# Questions for a Binder: Seventeen Positions of Doubt on a Small Helical Target

The target is a DUF5133 domain-containing protein from Streptomycetaceae, and the binder is a minibinder of 93 residues. Every structure here is a model and every verdict on binding is computed from such models, so take each one as a forecast that no experiment has checked.

Target sequence: MLMAHPTVLRNLVERYEALSGTESTDPRVAQQLRDTAYTLCVTTGTREITAALAAARSRLDGEDAAAA

Starting binder sequence: SSIEKEIKKAVKKAGLEEEVEKKLESFFDIEDLSGSELAQRIEFAFLDVAVERGDKKLIRALRKLVKKKVKENPDISSSYKNFLLVVEGILAQ

Predicted starting complex, target first:
Amino acid sequence: MLMAHPTVLRNLVERYEALSGTESTDPRVAQQLRDTAYTLCVTTGTREITAALAAARSRLDGEDAAAA
Amino acid sequence: SSIEKEIKKAVKKAGLEEEVEKKLESFFDIEDLSGSELAQRIEFAFLDVAVERGDKKLIRALRKLVKKKVKENPDISSSYKNFLLVVEGILAQ
């Protein structure tokens, strides 16, 4: 399993959210969204984007709490 | 594509074909992939295997290969931004 560093996960989540919030019919944006979703799945050990985001956010919340 | 062939050659030379193939089956989420999308999937699978083995030389070789591909084909660099982000994070520790 490719467990990404929290900084990397934060970057990937931010990229996914930015791309997902873009109202674009550009195929390049759609491809970037798919590529980012796959990367999140790989780095969280999940098989679909909803699970990937939940796992990434859970890990980021845990890191923020531990840093306190 | 020549990029996909180069990655597959590196996998074969490392003797990791079976392990990479198993990783691809675990992480696949799309049935019909373009050649560049397939290459990205293979790169991540190969990276995962290299990381599990603790093979930092192989991880750096993968980074070098992907950076070469981006240099040769700047129009596809966005597809590899995520891969390089992950790799740089692993190597920075």

How does the starting design sit? Helices 3 and 5 of the binder do most of the work. On helix 3, Phe44 nestles against the target's Leu2, Tyr38, Thr39 and Val42, while Leu47 and Val51 cover Leu2. Asp48 and Glu52 hydrogen-bond to the backbone of the target's Met1, and Glu37 forms a salt bridge with the target's Arg34. On helix 5, Asn82 hydrogen-bonds to the target's Arg15 and Thr36, and Leu85 rests on Val8, Asn11 and Leu12. Phe27, on helix 2, leans on Tyr38 and Val42. The surface to be matched is therefore mixed: greasy patches with arginines set among them. This design is the first incumbent.

1. Is glutamine in place of Lys81 harmful or helpful to the predicted complex with the target? Neither; the predicted binding is roughly unchanged, and the incumbent stays. Lys81 sits on helix 5 of the binder, where it only grazes the target's Arg15, and glutamine grazes it in the same way. The mutation removes a positive charge near an arginine, but with so light a contact there is probably little to gain or lose.

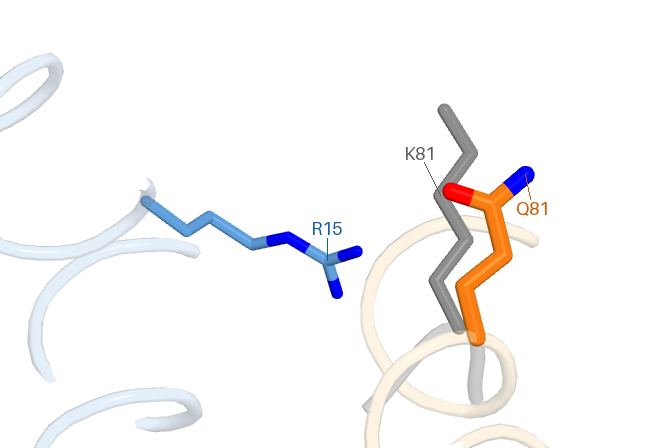
Glutamine in place of Lys81, with the old side chain in gray, the new one in orange and the target's Arg15 in blue. Dashes in these pictures mark polar contacts in a single prediction; a bond that most other predictions lack is treated as absent in the text.

2. Now take four mutations together: methionine in place of Arg41, threonine in place of Leu47, threonine in place of Val51 and isoleucine in place of Leu85. Good idea or bad idea for binding? Bad idea; predicted binding drops by a large margin, and the incumbent stays. In the incumbent, Arg41 lies against the target's Tyr38, Leu47 and Val51 cover Leu2, and Leu85 rests on Val8, Asn11 and Leu12. The model cannot place the new version reliably, so there are no new contacts to read. One inference is that the two threonines, being more polar, suit greasy Leu2 less well, but the round cannot say which mutation does the damage.

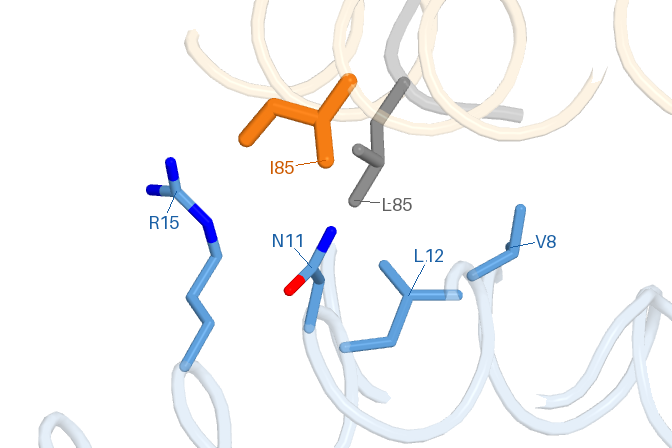
Isoleucine in place of Leu85, with the target's Val8, Asn11, Leu12 and Arg15.

3. Relative to the incumbent, is the variant with tyrosine in place of Ser26, tyrosine in place of Glu37, phenylalanine in place of Arg41 and phenylalanine in place of Val51 a tighter or a looser binder? Looser, and by a large predicted margin; the incumbent stays. Yet several contacts grow. Tyr26 now lies against the target's Arg47, which Ser26 only brushed, Phe51 reaches Met1 as well as Leu2, and Phe41 keeps Arg41's contact with Tyr38. Tyr37 hydrogen-bonds to Gln31 and Arg34, but the salt bridge from Glu37 to Arg34 is gone. Elsewhere, Phe44 loses Tyr38 and Asp48 loses its hydrogen bond to Met1's backbone. The lost charge pair may matter, though four mutations arrive together and none can be blamed alone.

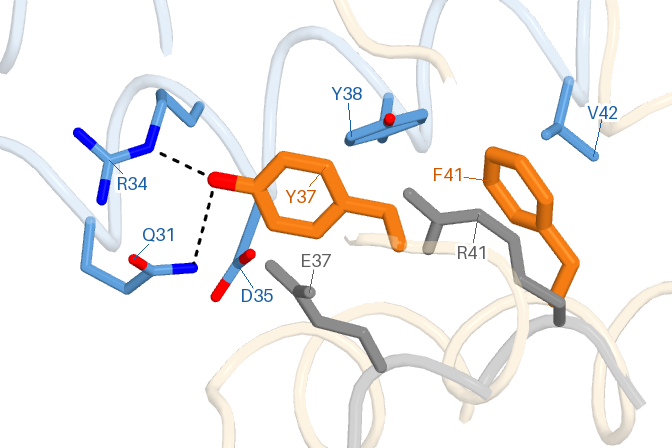
Tyrosine in place of Glu37 and phenylalanine in place of Arg41, with the old binder laid onto the new pose and the target's Gln31, Arg34, Asp35, Tyr38 and Val42.

4. Give me a call on this set: glutamate in place of Ser26, asparagine in place of Phe27, methionine in place of Ala39 and glutamate in place of Lys81. Keep, cut, or indifferent? Indifferent; predicted binding is flat, and the incumbent stays. Phe27 gives up its greasy contact with the target's Tyr38 and Val42, and Asn27 merely skims Tyr38 and Arg47. In return, Glu81 forms a salt bridge with Arg15, opposite charges meeting, and the backbone of Glu26 hydrogen-bonds to Arg47. Residue 39 has no steady contact before or after. Gains and losses may simply offset each other.

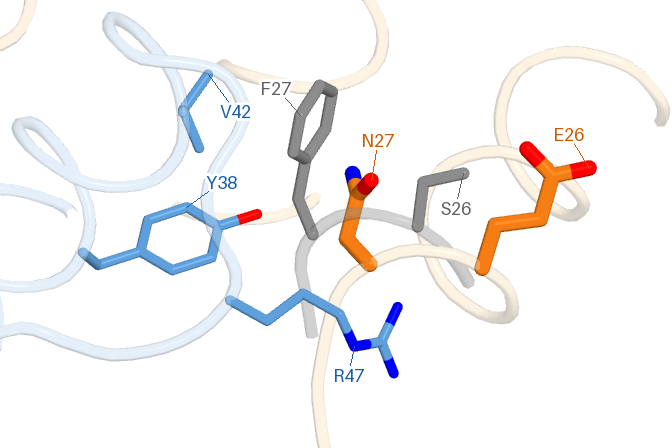
Asparagine in place of Phe27 and glutamate in place of Ser26, with the target's Tyr38, Val42 and Arg47.

5. If you can, please tell me: with isoleucine in place of Phe27, valine in place of Phe44, phenylalanine in place of Leu47 and arginine in place of Val51, does the binder become less sticky toward the target? Yes, far less sticky by prediction, and the incumbent stays. All four positions touch greasy parts of the target: Phe27 meets Tyr38 and Val42, Phe44 spans Leu2, Tyr38, Thr39 and Val42, and Leu47 and Val51 cover Leu2. The model finds no dependable placement for the variant. Valine is much smaller than phenylalanine and arginine carries a charge, so both plausibly fit these spots poorly, but the set does not separate them.

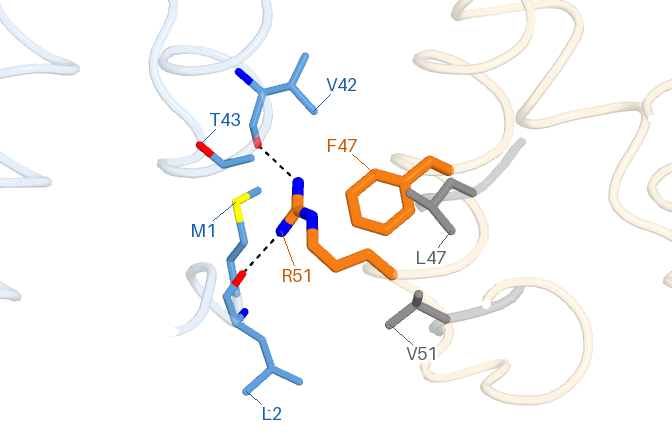
Arginine in place of Val51 and phenylalanine in place of Leu47, with the target's Met1, Leu2, Val42 and Thr43.

6. I'm deciding whether to order the variant with lysine in place of Ser34, tyrosine in place of Val51 and glutamate in place of Leu85. Does it bind better or worse than the incumbent? Better, by prediction, and it becomes the new incumbent. Tyr51 reaches the target's Met1, Leu2 and Met3, where Val51 met only Leu2. Glu85 trades Leu85's contacts with Val8, Asn11 and Leu12 for a salt bridge with Arg15, a sensible pairing of opposite charges. Lys34 has no steady contact. There are costs too: Asp48 loses its contacts with Met1, and Lys81 now crowds Arg15 with a like charge. The credit belongs to the set.

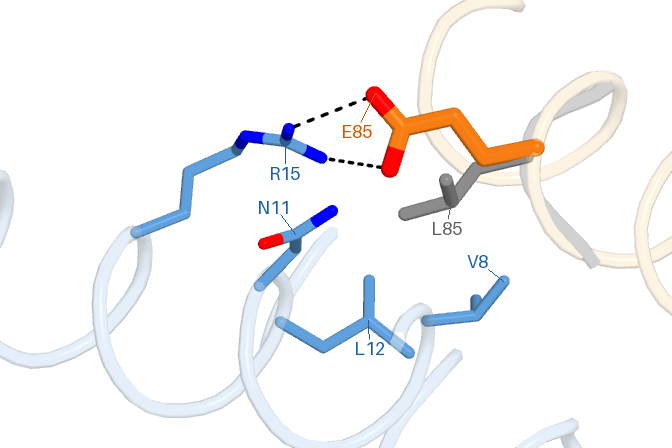
Glutamate in place of Leu85, with the target's Val8, Asn11, Leu12 and Arg15.

7. Is the trio of arginine in place of Phe27, leucine in place of Asn82 and leucine in place of Gly89 harmful or helpful to the predicted complex? Harmful, and heavily so; the incumbent stays. In this incumbent, Phe27 rests on the target's Gly45, and Gly89 lightly touches His5 and Val8. Asn82 does more, hydrogen-bonding to Arg15 and Thr36 while lying against Leu12 and Thr39. The variant has no trustworthy modelled pose. Leucine's side chain cannot hydrogen-bond, so the loss of Asn82 is a reasonable suspect, but only a suspect.

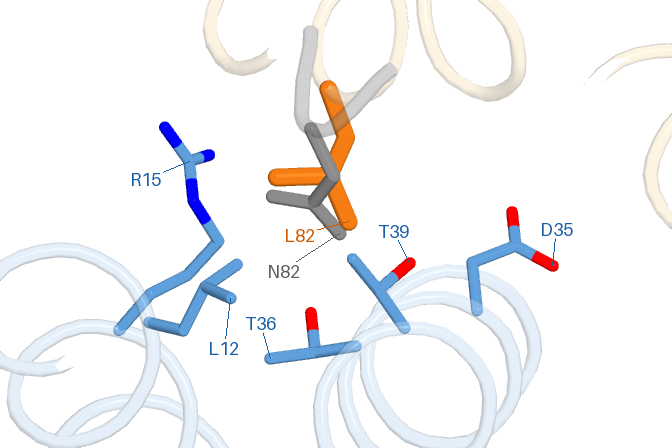
Leucine in place of Asn82, with the target's Leu12, Arg15, Asp35, Thr36 and Thr39.

8. Hey, isoleucine in place of Lys8, asparagine in place of Phe27, leucine in place of Glu31 and glutamine in place of Lys81: good idea or bad idea for binding? Good idea; predicted affinity rises, and this is the new incumbent. Asn27 gives up Gly45 and only skims the target's Tyr38 and Val42. Gln81 still rests on Arg15, but without the like charge that Lys81 held there, which may ease the fit. Neither residue 8, on helix 1, nor residue 31, in a loop, has a steady target contact before or after. The contacts explain the gain only in part, and the four mutations share it.

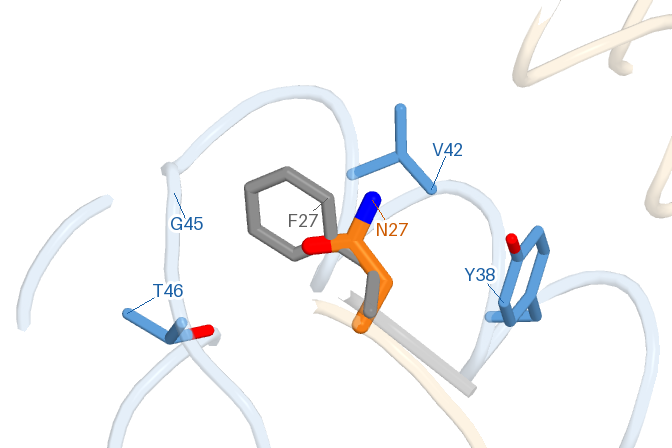
Asparagine in place of Phe27, with the target's Tyr38, Val42, Gly45 and Thr46.

9. Relative to the incumbent, is the variant with aspartate in place of Gly35 a tighter or a looser binder? Tighter, by prediction, and it becomes the new incumbent. This mutation stands alone, so the credit is its own, yet residue 35, on helix 3, has no steady target contact either way. The changes appear nearby: Asn27 hydrogen-bonds to the target's Arg47, Asp29 forms a salt bridge with it, and Ile30 settles on Tyr38, while Phe28 leaves Tyr38. The effect looks indirect, and the contacts do not show how it arises.

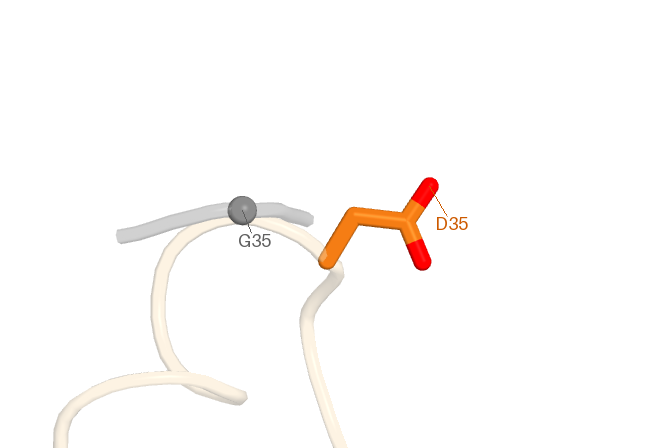
Aspartate in place of Gly35, with the old binder laid onto the new pose and no target residue close enough to be drawn.

10. Give me a call on valine in place of Tyr51: keep, cut, or indifferent? Cut; predicted binding worsens, and the incumbent stays. Tyr51 covers the target's Met1, Leu2 and Met3, while Val51 reaches only Leu2. Its neighbors suffer as well: Asp48 loses its hydrogen bond to Leu2's backbone, and Glu52 loses its hydrogen bond to Met1's backbone along with its packing there. With one mutation, the cause is clear, and the likely reason is size: the smaller side chain covers less of the target's first residues.

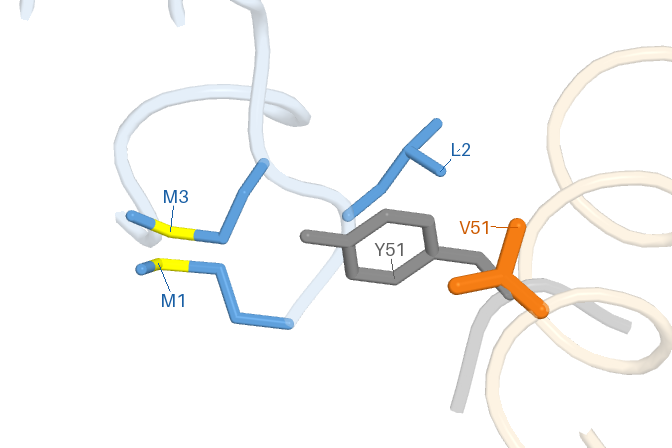
Valine in place of Tyr51, with the target's Met1, Leu2 and Met3.

11. If you can, please tell me: with glutamate in place of Asn27, glutamate in place of Leu31, lysine in place of Tyr51 and isoleucine in place of Val70, does the binder become less sticky? Yes, much less sticky by prediction; the incumbent stays. Asn27's hydrogen bond to the target's Arg47 disappears, and Glu27 finds no steady partner. Leu31 had lain against Arg34 and Tyr38, and Glu31 holds neither. Lys51 keeps Leu2 but loses Met1 and Met3, and Ile30 lets go of Tyr38, Cys41 and Arg47. Residue 70 is away from the interface throughout. Putting charge where greasy or aromatic side chains had sat may be part of the trouble, though the mutations are not separated.

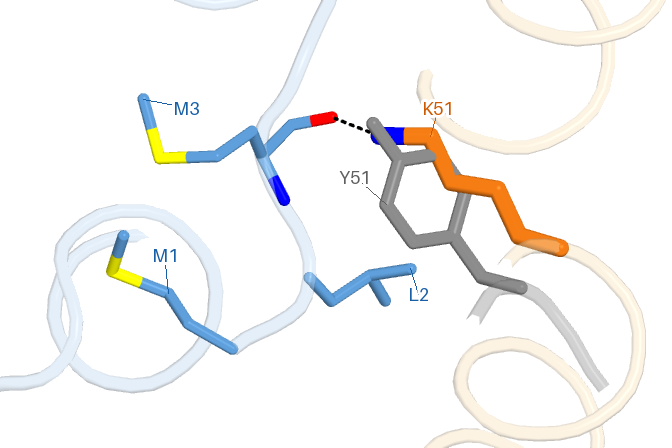
Lysine in place of Tyr51, with the target's Met1, Leu2 and Met3.

12. I'm deciding whether to order the variant with tryptophan in place of Asp48. Does it bind better or worse than the incumbent? Much worse, by prediction, and the incumbent stays. Asp48 hydrogen-bonds to the backbone of the target's Leu2 and lies against that residue. Trp48 turns to Thr39, Val42 and Thr43 instead. Meanwhile Leu31 loses Arg34, Glu37 loses its hydrogen bond to Gln31, and Phe44 loses Val42. This mutation is alone, so the blame is its own. Probably the much larger side chain disturbs its neighbors, and its new greasy contacts do not make up for that.

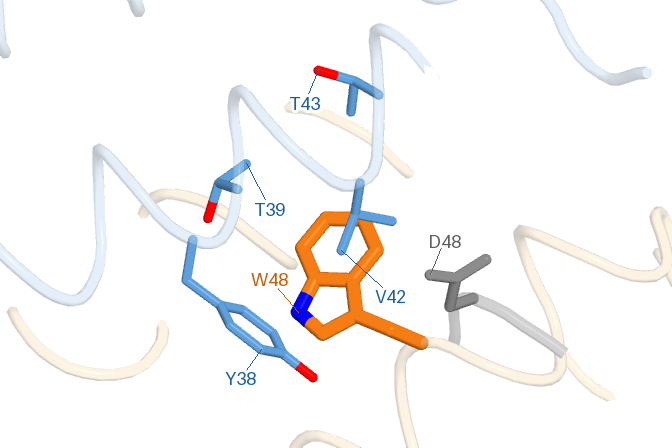
Tryptophan in place of Asp48, with the old binder laid onto the new pose and the target's Tyr38, Thr39, Val42 and Thr43.

13. Is the set of leucine in place of Glu37, tryptophan in place of Phe44, aspartate in place of Asn82 and leucine in place of Gly89 harmful or helpful to the predicted complex? Harmful, by a wide margin; the incumbent stays. Glu37 had a hydrogen bond to the target's Gln31 and a salt bridge with Arg34, Phe44 filled the space around Leu2, Tyr38, Thr39 and Val42, and Asn82 hydrogen-bonded to Arg15 and Thr36. Gly89 made only slight contact with His5 and Val8. Again the model offers no reliable pose. Leucine cannot replace Glu37's charge, which is one likely cost among several that cannot be told apart.

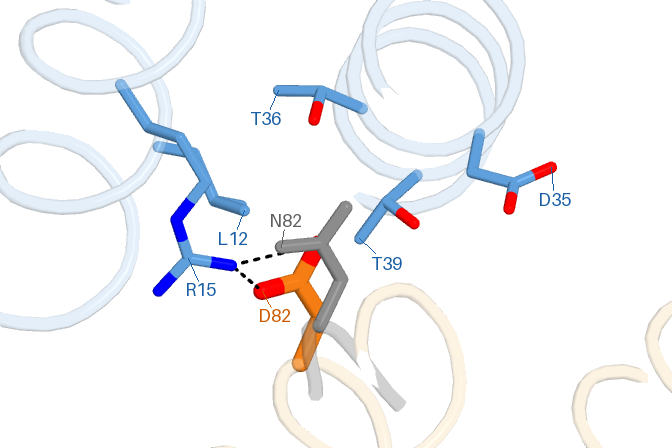
Aspartate in place of Asn82, with the target's Leu12, Arg15, Asp35, Thr36 and Thr39.

14. And leucine in place of Ile30, leucine in place of Gln40 and tyrosine in place of Glu85: good idea or bad idea for binding? Bad idea; predicted binding falls sharply, and the incumbent stays. Tyr85 gains contact with the target's Val8 and Asn11, including a hydrogen bond to Asn11, but the salt bridge from Glu85 to Arg15 is lost. Leu30 keeps none of Ile30's contacts with Tyr38, Cys41 and Arg47. Residue 40 stays at the edge of Asp35. Asn27 also loses Arg47, and Leu31 loses Arg34 and Tyr38. An uncharged tyrosine cannot replace the charge pair with Arg15, which may contribute, but the blame is shared.

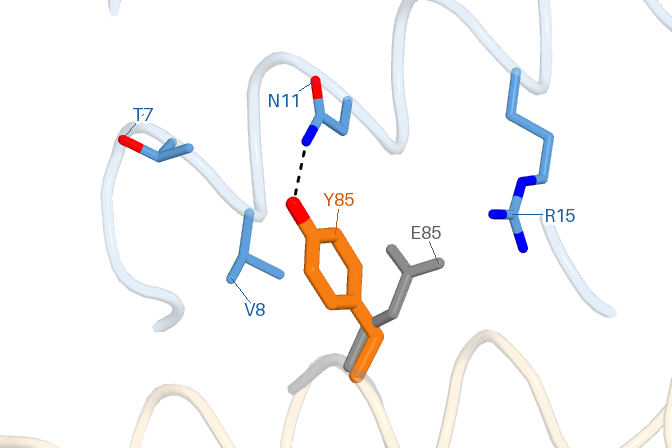
Tyrosine in place of Glu85, with the target's Thr7, Val8, Asn11 and Arg15.

15. Relative to the incumbent, is the variant with glutamate in place of Ser26, histidine in place of Asn27, lysine in place of Leu31 and histidine in place of Gln40 a tighter or a looser binder? Looser, by prediction, and the incumbent stays. His27 gains a hydrogen bond to the target's Tyr38 and contact with Val42, and His40 settles on Asp35. The region around Arg47 empties, however: residue 27 no longer bonds to it, Asp29 loses its salt bridge, and Ile30 moves off it and off Cys41. Glu26 holds nothing steadily. Lys31 loses Arg34 and Tyr38, perhaps because lysine and Arg34 carry like charges. No single mutation is isolated.

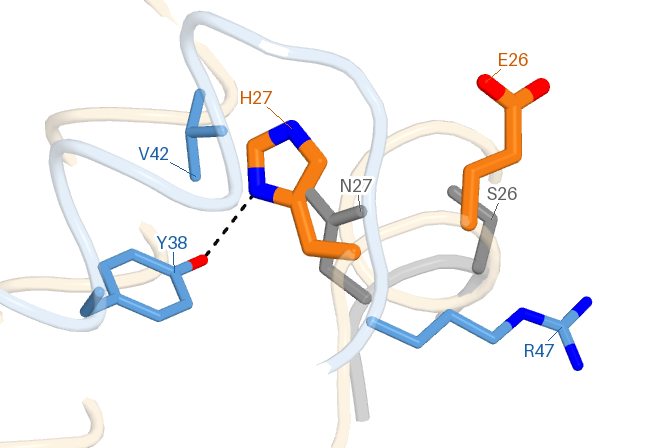
Histidine in place of Asn27 and glutamate in place of Ser26, with the target's Tyr38, Val42 and Arg47.

16. Give me a call on tyrosine in place of Leu31, alanine in place of Asp32, serine in place of Glu37 and glutamine in place of Ser79: keep, cut, or indifferent? Cut; predicted binding worsens, and the incumbent stays. Much of the grip on the target's Arg34 goes. Tyr31 keeps Tyr38 but not Arg34, Ala32 lacks the backbone hydrogen bond that Asp32 made to Arg34, and Ser37 has neither Glu37's salt bridge with Arg34 nor its hydrogen bond to Gln31. Gln79, like Ser79, only skirts Asp35. Gln40 does gain Asp35 and Tyr38. Losing negative charge opposite Arg34 is a likely factor, within a set that cannot be split.

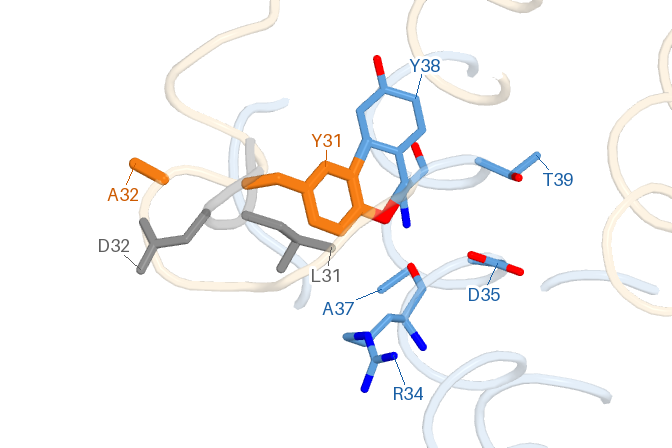
Tyrosine in place of Leu31 and alanine in place of Asp32, with the target's Arg34, Asp35, Ala37, Tyr38 and Thr39.

17. If you can, please tell me: with isoleucine in place of Leu31, glutamate in place of Asp32, valine in place of Leu47 and phenylalanine in place of Val86, does the binder become less sticky? Yes, far less sticky by prediction, and the incumbent stays. Phe86 spreads over the target's Leu2, Met3, Ala4, Val8 and Thr43, more than Val86 covered. Elsewhere contact thins: Ile31 loses Arg34 and Tyr38, Glu32 loses the backbone hydrogen bond to Arg34, and Val47 has only a faint touch on Leu2. Asn27 loses Arg47 and Phe44 loses Tyr38. The bulkier Phe86 may push its surroundings out of place, but the round does not prove it.

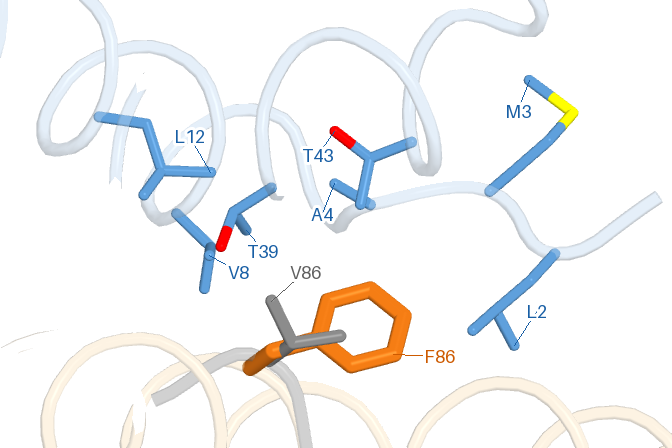
Phenylalanine in place of Val86, with the target's Leu2, Met3, Ala4, Val8, Leu12, Thr39 and Thr43.

The best design overall is therefore the incumbent set in round nine. It carries Ile8, Asn27, Leu31, Lys34, Asp35, Tyr51, Gln81 and Glu85, and it is predicted to bind far better than the starting design.

Final binder sequence: SSIEKEIIKAVKKAGLEEEVEKKLESNFDILDLKDSELAQRIEFAFLDVAYERGDKKLIRALRKLVKKKVKENPDISSSYQNFLEVVEGILAQ

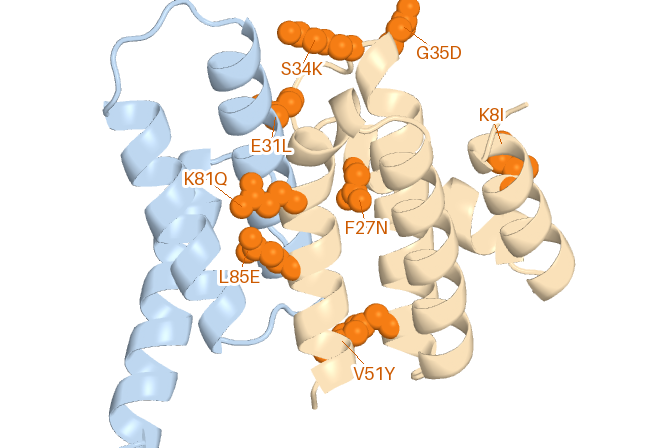
The whole final complex, with the target in pale blue, the binder in pale orange and the side chains that differ from the start as orange spheres.

What, then, does this target want from a binder? The predictions favor a greasy center with well-placed polar and charged partners around it. Tyrosine at 51 is the best-supported choice over the target's first residues: valine alone costs predicted binding, and every other residue tried there came in a losing set. Aspartate at 48 has equally direct support against tryptophan. Aspartate at 35 helps on its own, though its contacts do not say why.

The remaining lessons are less certain, because the mutations came in groups. Phe44 and Leu47 appear to want to stay as they are, facing Leu2 and, for Phe44, Tyr38, Thr39 and Val42 too. Glutamate at 37 suits Arg34, and glutamate at 85 suits Arg15. Asparagine at 82, which bonds to Arg15 and Thr36, also seems worth keeping. Asparagine at 27 is tolerated in one set and part of a gain in another, and leucine at 31 belongs to that same gain; the alternatives tried at both positions all sat in losing sets.

What should a designer avoid? The predictions speak against shrinking Tyr51 and against forcing bulk into position 48. They also advise caution about removing the negative charges that face Arg34 and Arg15, or placing charge at 51. Most of all, they warn against counting new contacts as progress: several variants gain packing in one place and are still predicted to bind worse, as contacts elsewhere are lost.